The target is the bacterial addiction module toxin RelE: MAWRVEYSAAALKTLRRLDPPIQRRITSFIETRVVDDPRHVGKAMRGDQRAWRYRVGNFRLICDIHDASRTVFVVRIGDRKEVYR

The starting design is an 89-residue minibinder: EEEPLYSQEEALEYLAEVAAEADGPYAEAVAELYEIIRERGDLSARRDLEAVLERLDRFGDPDSEAHQLIVVKAFRTVKYFLKGARAAQ

Predicted structure:
Amino acid sequence: MAWRVEYSAAALKTLRRLDPPIQRRITSFIETRVVDDPRHVGKAMRGDQRAWRYRVGNFRLICDIHDASRTVFVVRIGDRKEVYR
Amino acid sequence: EEEPLYSQEEALEYLAEVAAEADGPYAEAVAELYEIIRERGDLSARRDLEAVLERLDRFGDPDSEAHQLIVVKAFRTVKYFLKGARAAQ
């Protein structure tokens, strides 16, 4: 059964401002590793069974996993060095 | 294999729980989401909701798992509220 991926408006905005090679690295990770088995990679966030985070280089991906619909919702994409601003 | 669709009432319940777990500007932003949905339980709320979510995204401390969880729960609730509102139109 295939997992589907959706992106928040915030995540899409971040992706669009990234250089294409970086953008492709992030989307490739999502569309291959995350879509294959979203819980096999990354790390659970304590306090919620659906909240998950991933690391791709200097970027953090914060996601919401809904098992029943097999949907991974990419909530935000943050550059570790820039997110505090 | 269907995504959740949240009614206005369900979305308000979830946001109240999230607000109780949040502090500072996160709690304020979640409370704004709550009031917007309370006043406009339909798709007309979309632009205002997305603006608050964008502000929540900009707060984010990636090393604070508690704050990131607040952000995730807020985004989840708004997503499924808007999907429910779209389905009802």
């Amino acid at each position: 059964m295939a997992w589907r991926v959706e992106y928040s408006a915030a995540a899409l905005k971040t992706l669009r401002r990234l250089d294409p090679p970086i953008q492709r690295r992030i989307t490739s990770f999502i569309e291959t590793r995350v879509v294959d088995d979203p819980r096999h990679v990354g790390k659970a966030m304590r306090g919620d069974q659906r909240a998950w985070r991933y690391r791709v280089g200097n970027f953090r991906l914060i996601c919401d996993i809904h098992d029943a619909s097999r949907t991974v919702f990419v909530v935000r994409i943050g550059d570790r060095k820039e997110v505090y601003r | 294999e269907e995504e959740p669709l949240y009614s206005q009432e369900e979305a308000l319940e979830y946001l109240a729980e999230v607000a109780a777990e949040a502090d500072g500007p996160y709690a304020e932003a979640v409370a704004e989401l709550y009031e917007i949905i309370r006043e406009r339980g339909d798709l007309s709320a979309r632009r205002d909701l997305e603006a608050v979510l964008e502000r929540l995204d900009r707060f984010g401390d990636p090393d604070s798992e508690a704050h990131q969880l607040i952000v995730v729960k807020a985004f989840r609730t708004v997503k499924y509220f808007l999907k429910g509102a779209r389905a009802a139109q």

The site runs across RelE's strands, from Arg4 and Glu6 through the nonpolar Phe73, Val75 and Ile62 to the charged Asp64, Arg50 and Arg76. A helix carrying Ala10 and Lys13 and a loop from Ala44 to Asp48 border it. The binder meets this surface mainly with its fourth helix, helped by its third helix and N-terminal tail. All structures and binding effects here are computed predictions, with no experiments behind them.

Trial 1 makes E65Y in the starting design, and the modelled interaction gets much weaker. The binder's Glu65, on helix 4, rests against RelE's Met45 and hydrogen-bonds to the backbone of Arg46. Tyrosine loses that bond and only brushes the surrounding residues, which suggests that the large ring fits poorly beside this loop.

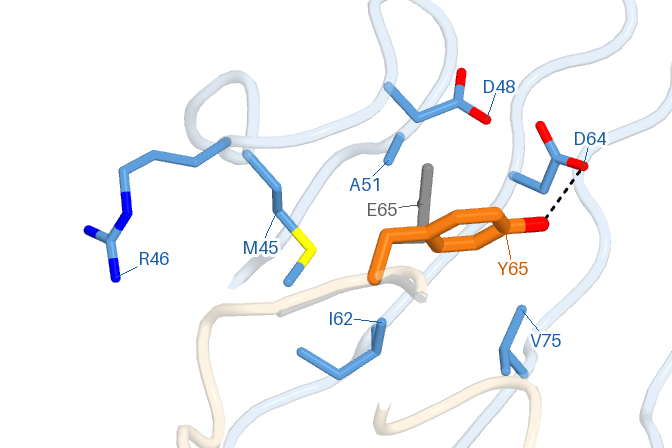
E65Y near RelE's Met45, Arg46 and Ile62, with the old binder laid onto the new pose: old side chain gray, new one orange, target residues blue. Each close-up shows one of several predicted models, with close polar atoms joined by dashes; the text counts only contacts that most of the models share.

In trial 2, E3I is predicted to bind worse than the starting design. Glu3, in the binder's tail, forms a salt bridge with RelE's Arg4, hydrogen-bonds to Thr71 and lies against Ser69. Isoleucine finds no lasting contact, probably because these polar partners offer little to a hydrocarbon side chain.

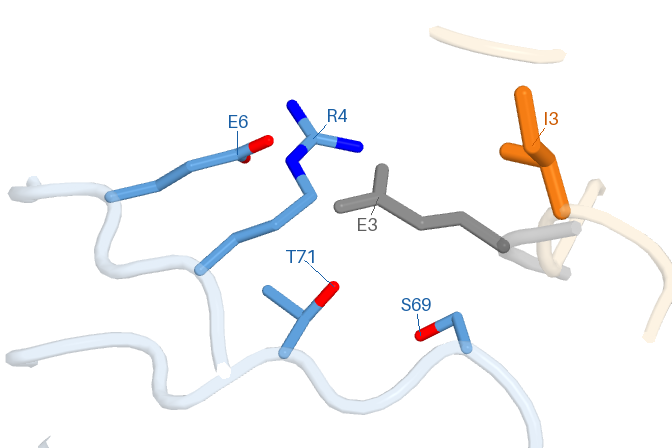
E3I with RelE's Arg4, Glu6, Ser69 and Thr71.

Y6F+F59L+L69M+F75W, trial 3, ranks far lower. Binder positions 6 and 59 have little contact before or after. Met69 keeps leucine's contact with RelE's Asp48 but exchanges Gly47 for Met45 and Ala51. The binder's Phe75 sits against the target's Ser8, Ala10, Phe73 and Val75, and the bulkier tryptophan loses Ala10. A poorer fit there is plausible, though no one mutation can be singled out.

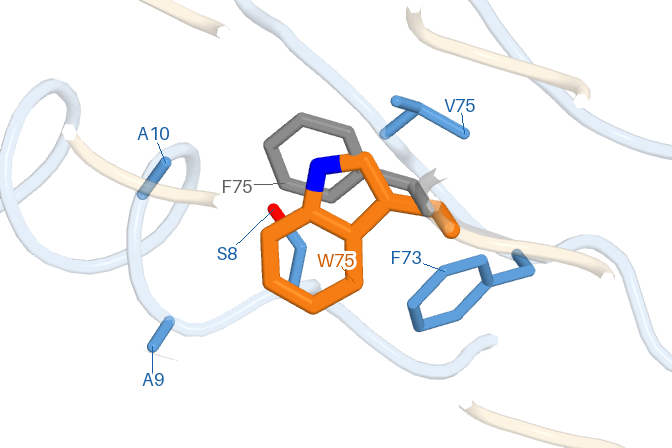
F75W with RelE's Ser8, Ala10, Phe73 and Val75.

Trial 4, K79T, is predicted to bind much worse. Lys79 on helix 4 does two jobs: it lies against RelE's Phe73, and its positive tip pairs with Glu6. Threonine still touches Phe73 but gives up the salt bridge, while the binder's Phe75 loses its own contact with that ring. A side chain long enough to reach Glu6 seems to matter.

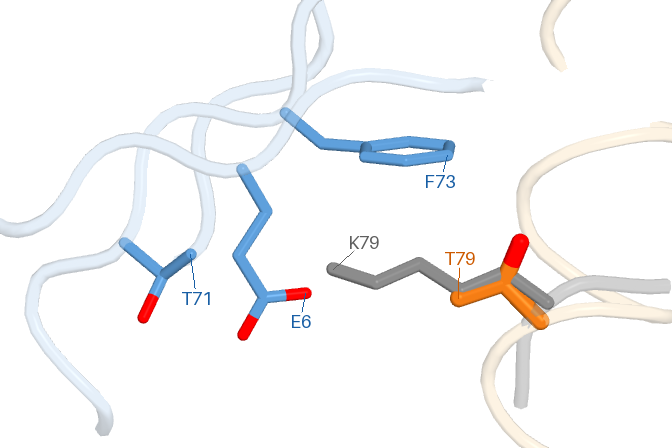
K79T with RelE's Glu6, Thr71 and Phe73.

With E1D+D63E+K73A+F75V in trial 5, the modelled interaction is again far weaker. The binder's first residue stays peripheral, and its Glu63 gains salt bridges to RelE's Arg60 and Arg80. On helix 4, however, Ala73 loses lysine's contact with the target's Asp48, and the valine at 75 no longer reaches Ser8 or Ala10. Shrinking these side chains may cost more than the new charge pairs return.

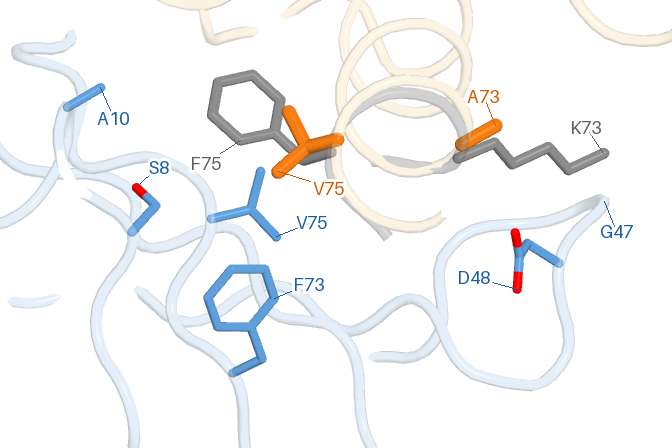
F75V and K73A with RelE's Ser8, Ala10, Asp48, Phe73 and Val75.

Trial 6 tries E2R, which ranks higher than the starting design and becomes the current lead. Glutamate and arginine alike only graze RelE's His66 and Ser69 from this tail position. Elsewhere, the binder's Gln68 settles against the target's Arg76, while Glu3 loses its Ser69 contact and its hydrogen bond to Thr71. These shifts do not clearly explain the gain.

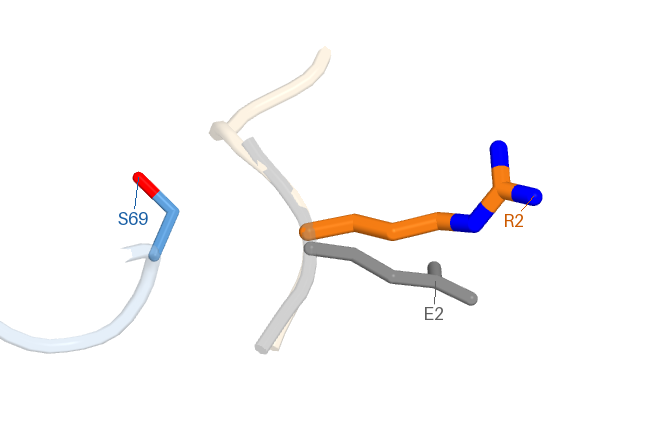
E2R beside RelE's Ser69.

V72T+F75V+R76Y+K83R, trial 7, ranks far below the current lead and yields no reliable pose. All four mutations fall on helix 4. In the lead, the binder's Arg76 forms salt bridges with RelE's Asp48 and Asp64, Val72 touches Asp64, Phe75 covers the patch around Phe73, and Lys83 pairs with Glu6. Losing the arginine's charge and the phenylalanine's ring are likely costs, but their effects cannot be separated.

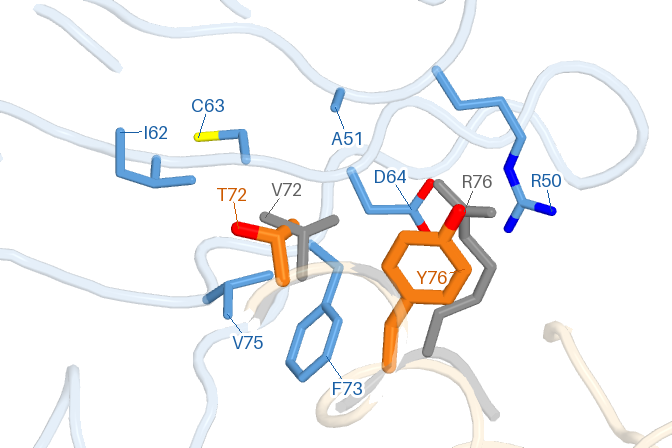
R76Y and V72T with RelE's Arg50, Ile62, Asp64 and Phe73.

In trial 8, E1M weakens the modelled interaction. The binder's first residue barely reaches RelE's Ala68 and Ser69 in either form. Farther away, its Asp61 gains salt bridges to the target's Arg60 and Arg76, while Gln68 lets go of that Arg76. Nothing at the mutated position accounts for the drop.

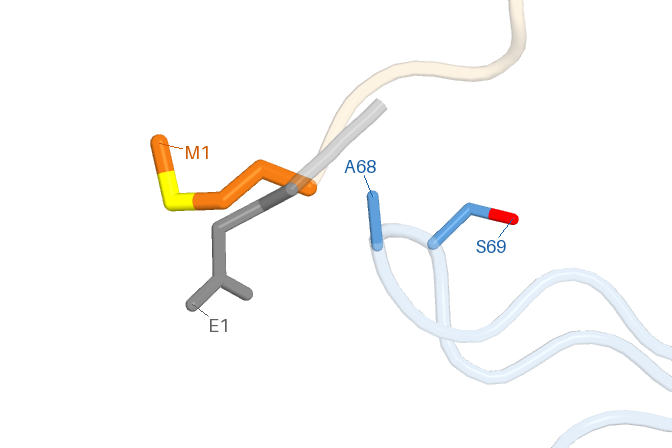
E1M near RelE's Ala68 and Ser69.

P62G in trial 9 is also predicted to bind worse. Pro62, in the binder loop before helix 4, leans on RelE's Tyr84 and makes a backbone hydrogen bond to Arg60. Glycine loses both, merely skimming Val83, and the binder's Gln68 again parts from the target's Arg76. A more flexible loop may be a disadvantage in this particular design.

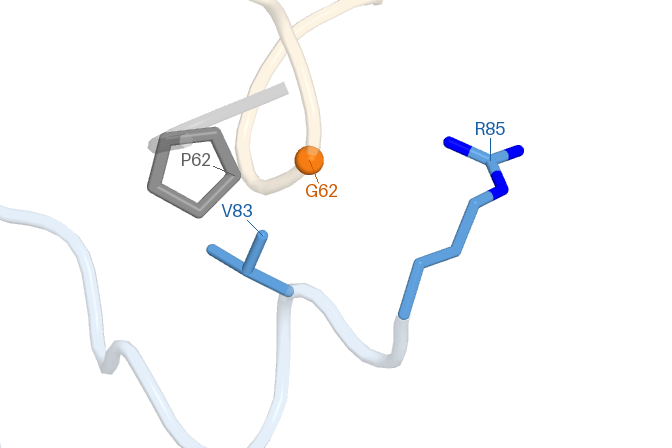
P62G near RelE's Val83 and Arg85, with the old binder laid onto the new pose.

Trial 10 combines L69Y+K73N+R76Y+K79F and ranks much lower, with no dependable model of the complex. In the lead, the binder's Leu69 and Lys73 sit against the loop carrying RelE's Asp48, while its Arg76 and Lys79 pair with Asp48, Asp64 and Glu6. The mutations strip three positive charges from a helix facing acidic residues and add three rings, so lost attraction and crowding could both contribute.

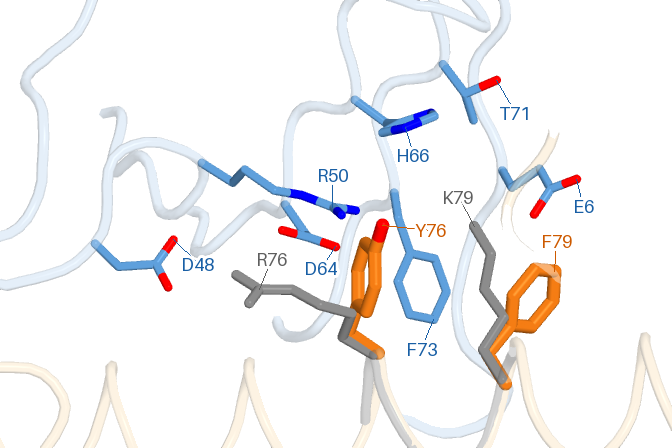
R76Y and K79F laid onto the earlier design's pose, with RelE's Glu6, Asp48, Asp64 and Phe73.

E65L, trial 11, is predicted to bind far worse and likewise leaves the pose uncertain. In the current lead, the binder's Glu65 has a salt bridge to RelE's Arg53 as well as its contacts with Met45 and the Arg46 backbone. Leucine can supply neither polar bond. Together with the tyrosine result, this suggests that bulky, uncharged side chains suit the position poorly.

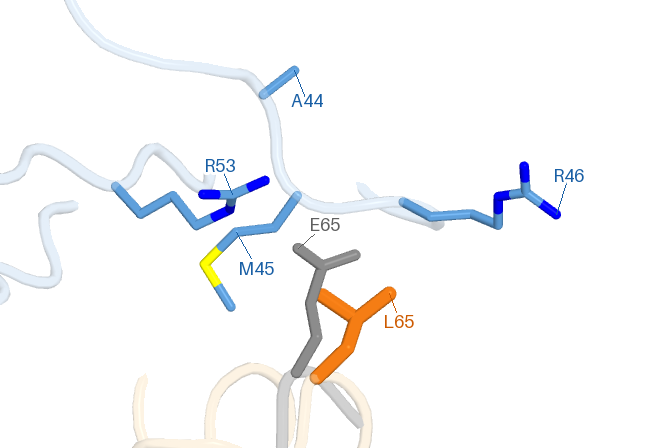
E65L laid onto the earlier design's pose, with RelE's Met45, Arg46 and Arg53.

In trial 12, P4E+G60A+P62G+K79H strengthens the modelled interaction, and these mutations join E2R in the current lead. The binder's Glu4 keeps proline's contact with RelE's His66 and adds a salt bridge to Arg50. Ala60 on helix 3 now rests against the target's Arg76, which glycine hardly touched. His79 replaces lysine's salt bridge to Glu6 with a hydrogen bond and packs against both Glu6 and Phe73, so it still does both jobs. Gly62 sheds proline's contacts, as it did when it ranked lower alone. The credit belongs to the set as a whole.

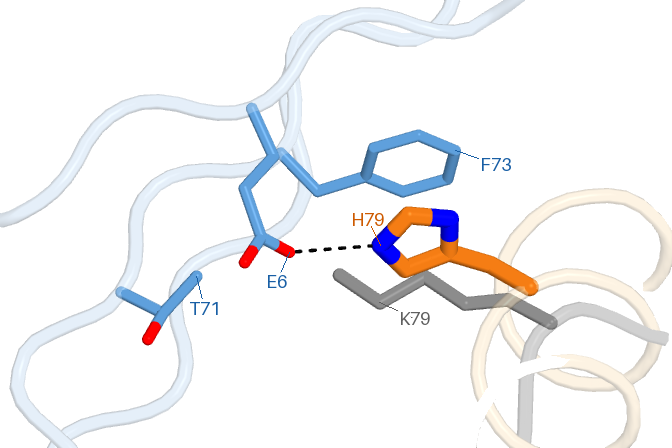
K79H with RelE's Glu6, Thr71 and Phe73.

Trial 13, E54P, ranks lower than this lead. The binder's Glu54 forms a salt bridge from helix 3 to RelE's Lys13, whereas proline has no stable contact. Proline also lacks the backbone NH that helps hold a helix together. Distortion may therefore add to the lost charge pair, and the binder's Gln68 and Phe75 do each lose a contact.

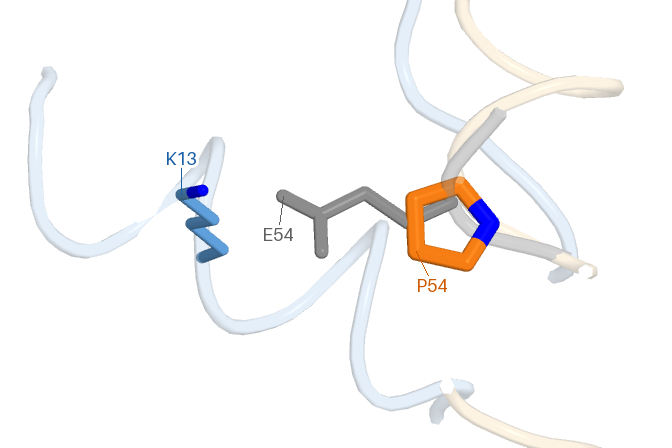
E54P with RelE's Lys13.

With E1D+E3P+D61E+E65V in trial 14, predicted binding is about the same, and the lead stays. In the binder's tail, Asp1 loses contact with RelE's Arg70, and Pro3 gives up the salt bridge to Arg4. Val65 loses the bridge to Arg53, while the longer Glu61 gains one to the target's Arg76. Gains may be offsetting losses, but a charge at binder position 65 is evidently dispensable in this combination.

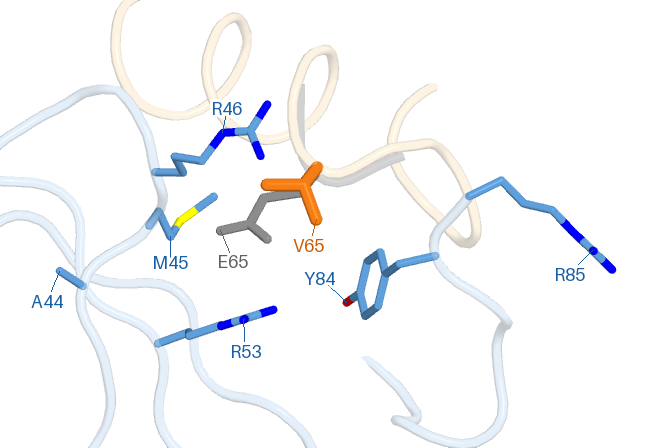
E65V with RelE's Met45, Arg53 and Tyr84.

E65D, trial 15, leaves the ranking essentially unchanged and is not kept. The shorter acid loses glutamate's contacts with RelE's Met45 and Arg53 but forms a salt bridge with Arg60. With several arginines nearby, one partner can apparently stand in for another.

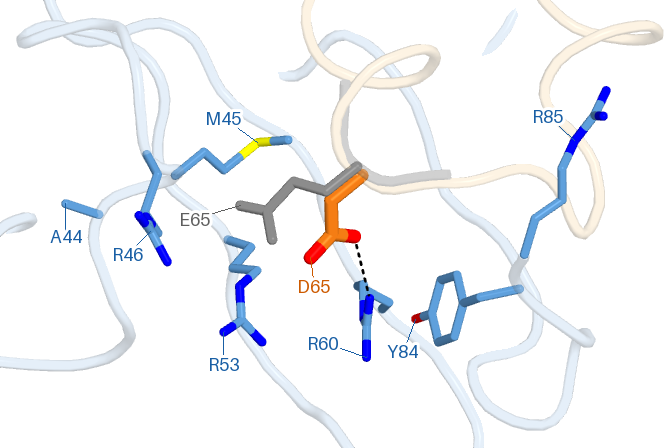
D at position 65 (E65D) with RelE's Met45, Arg53 and Arg60.

In trial 16, D57L is predicted to bind about as well as the lead, which remains in place. The binder's Asp57, on helix 3, touches RelE's Ala10 and holds the target's Arg76 through a salt bridge and a backbone hydrogen bond. Leucine simply lies against that arginine, while the binder's Ala60, Gln68 and Val71 lose contact with it. The contacts do not explain why so much can go at so little cost.

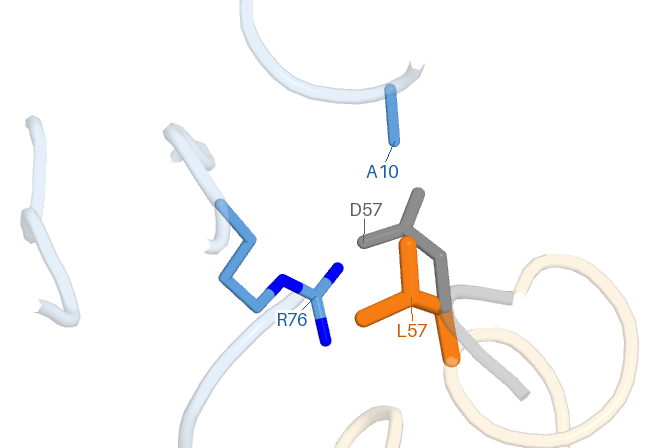
D57L with RelE's Ala10 and Arg76.

Trial 17 makes R76E, and the modelled interaction gets much weaker, with no trustworthy pose. The binder's Arg76 bridges RelE's Asp48 and Asp64 despite lying close to the positive Arg50. Glutamate would face both aspartates with a like charge, so repulsion is the likely cause. This mutation isolates a position that earlier trials changed only in groups.

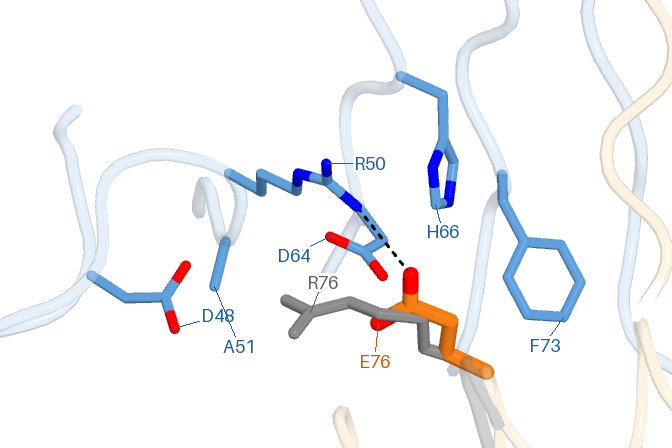
R76E with RelE's Asp48, Arg50 and Asp64.

E1Y in trial 18 ranks level with the lead and is set aside. The binder's Glu1 lies against RelE's Arg70, and tyrosine extends that contact to Met1 and Ser69. Extra packing at the tip of a presumably mobile tail seems to be worth little.

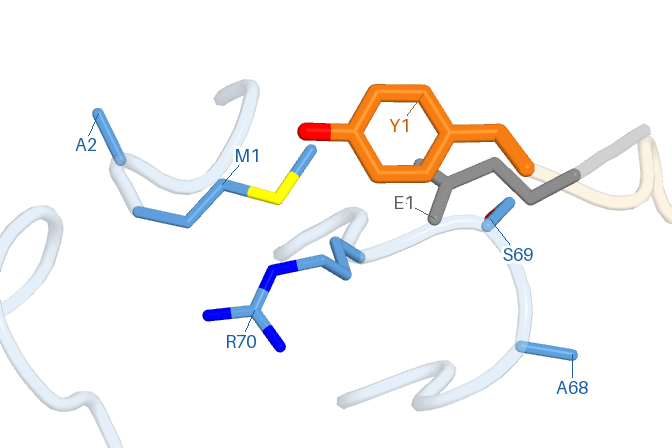
E1Y with RelE's Met1, Ser69 and Arg70.

In trial 19, G62P makes no appreciable difference to predicted binding, so glycine stays. Restoring proline brings back the backbone hydrogen bond to RelE's Arg60, while the binder's Ala60 loses contact with the target's Arg76. Glycine thus seems not to have driven the gain in trial 12, and proline's earlier advantage appears to depend on the surrounding design.

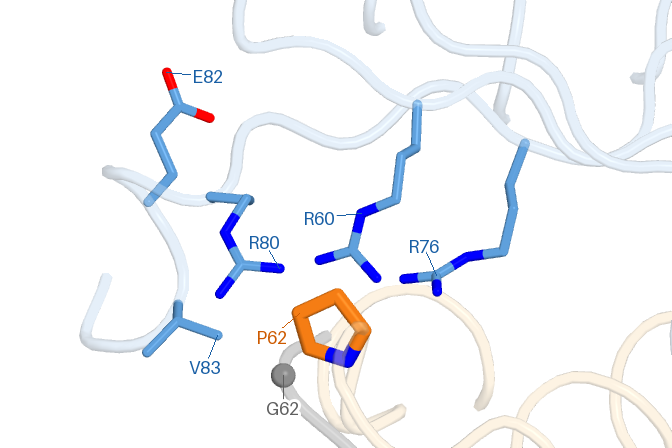
G62P with RelE's Arg60, Arg76 and Glu82.

The best design overall is the one from trial 12, carrying E2R+P4E+G60A+P62G+K79H. It is predicted to bind far better than the starting design, with a confidently modelled interface. Its sequence is: EREELYSQEEALEYLAEVAAEADGPYAEAVAELYEIIRERGDLSARRDLEAVLERLDRFADGDSEAHQLIVVKAFRTVHYFLKGARAAQ

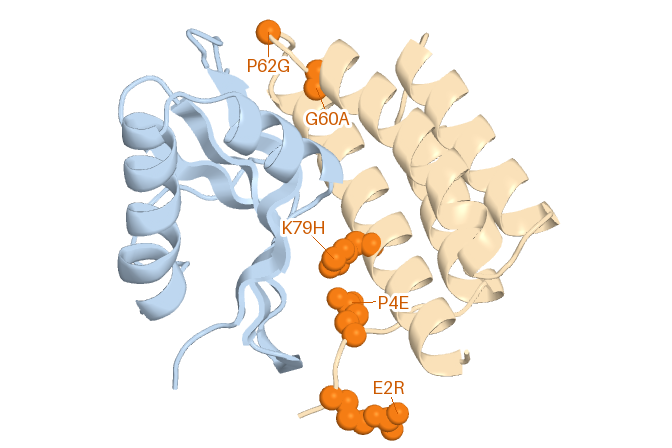
The whole final complex, with RelE pale blue, the binder pale orange and side chains that differ from the start as orange spheres.

For this face of RelE, the predictions favor an interface carried by helix 4. Binder position 76 calls for arginine to meet the target's Asp48 and Asp64. Position 79 suits lysine or histidine, which can bond to Glu6 while lying against Phe73. Phenylalanine at 75 covers the target's Ser8, Ala10, Phe73 and Val75, and Leu69 and Lys73 meet the Asp48 loop, although these three were only mutated in groups. Position 65 accepts glutamate or aspartate, and tolerated valine in one combination.

Around that helix, the models favor binder acids facing RelE's basic residues: Glu54 at Lys13, Glu3 at Arg4 and, as part of an improving set, Glu4 at Arg50. Arginine at binder position 2 helps for reasons the contacts leave open. Position 57 tolerates leucine, and 62 takes glycine or proline in the best design. The predictions argue against an acid at 76, threonine at 79, leucine or tyrosine at 65, proline at 54, isoleucine at 3 and methionine at 1, and against replacing several of helix 4's contact residues at once.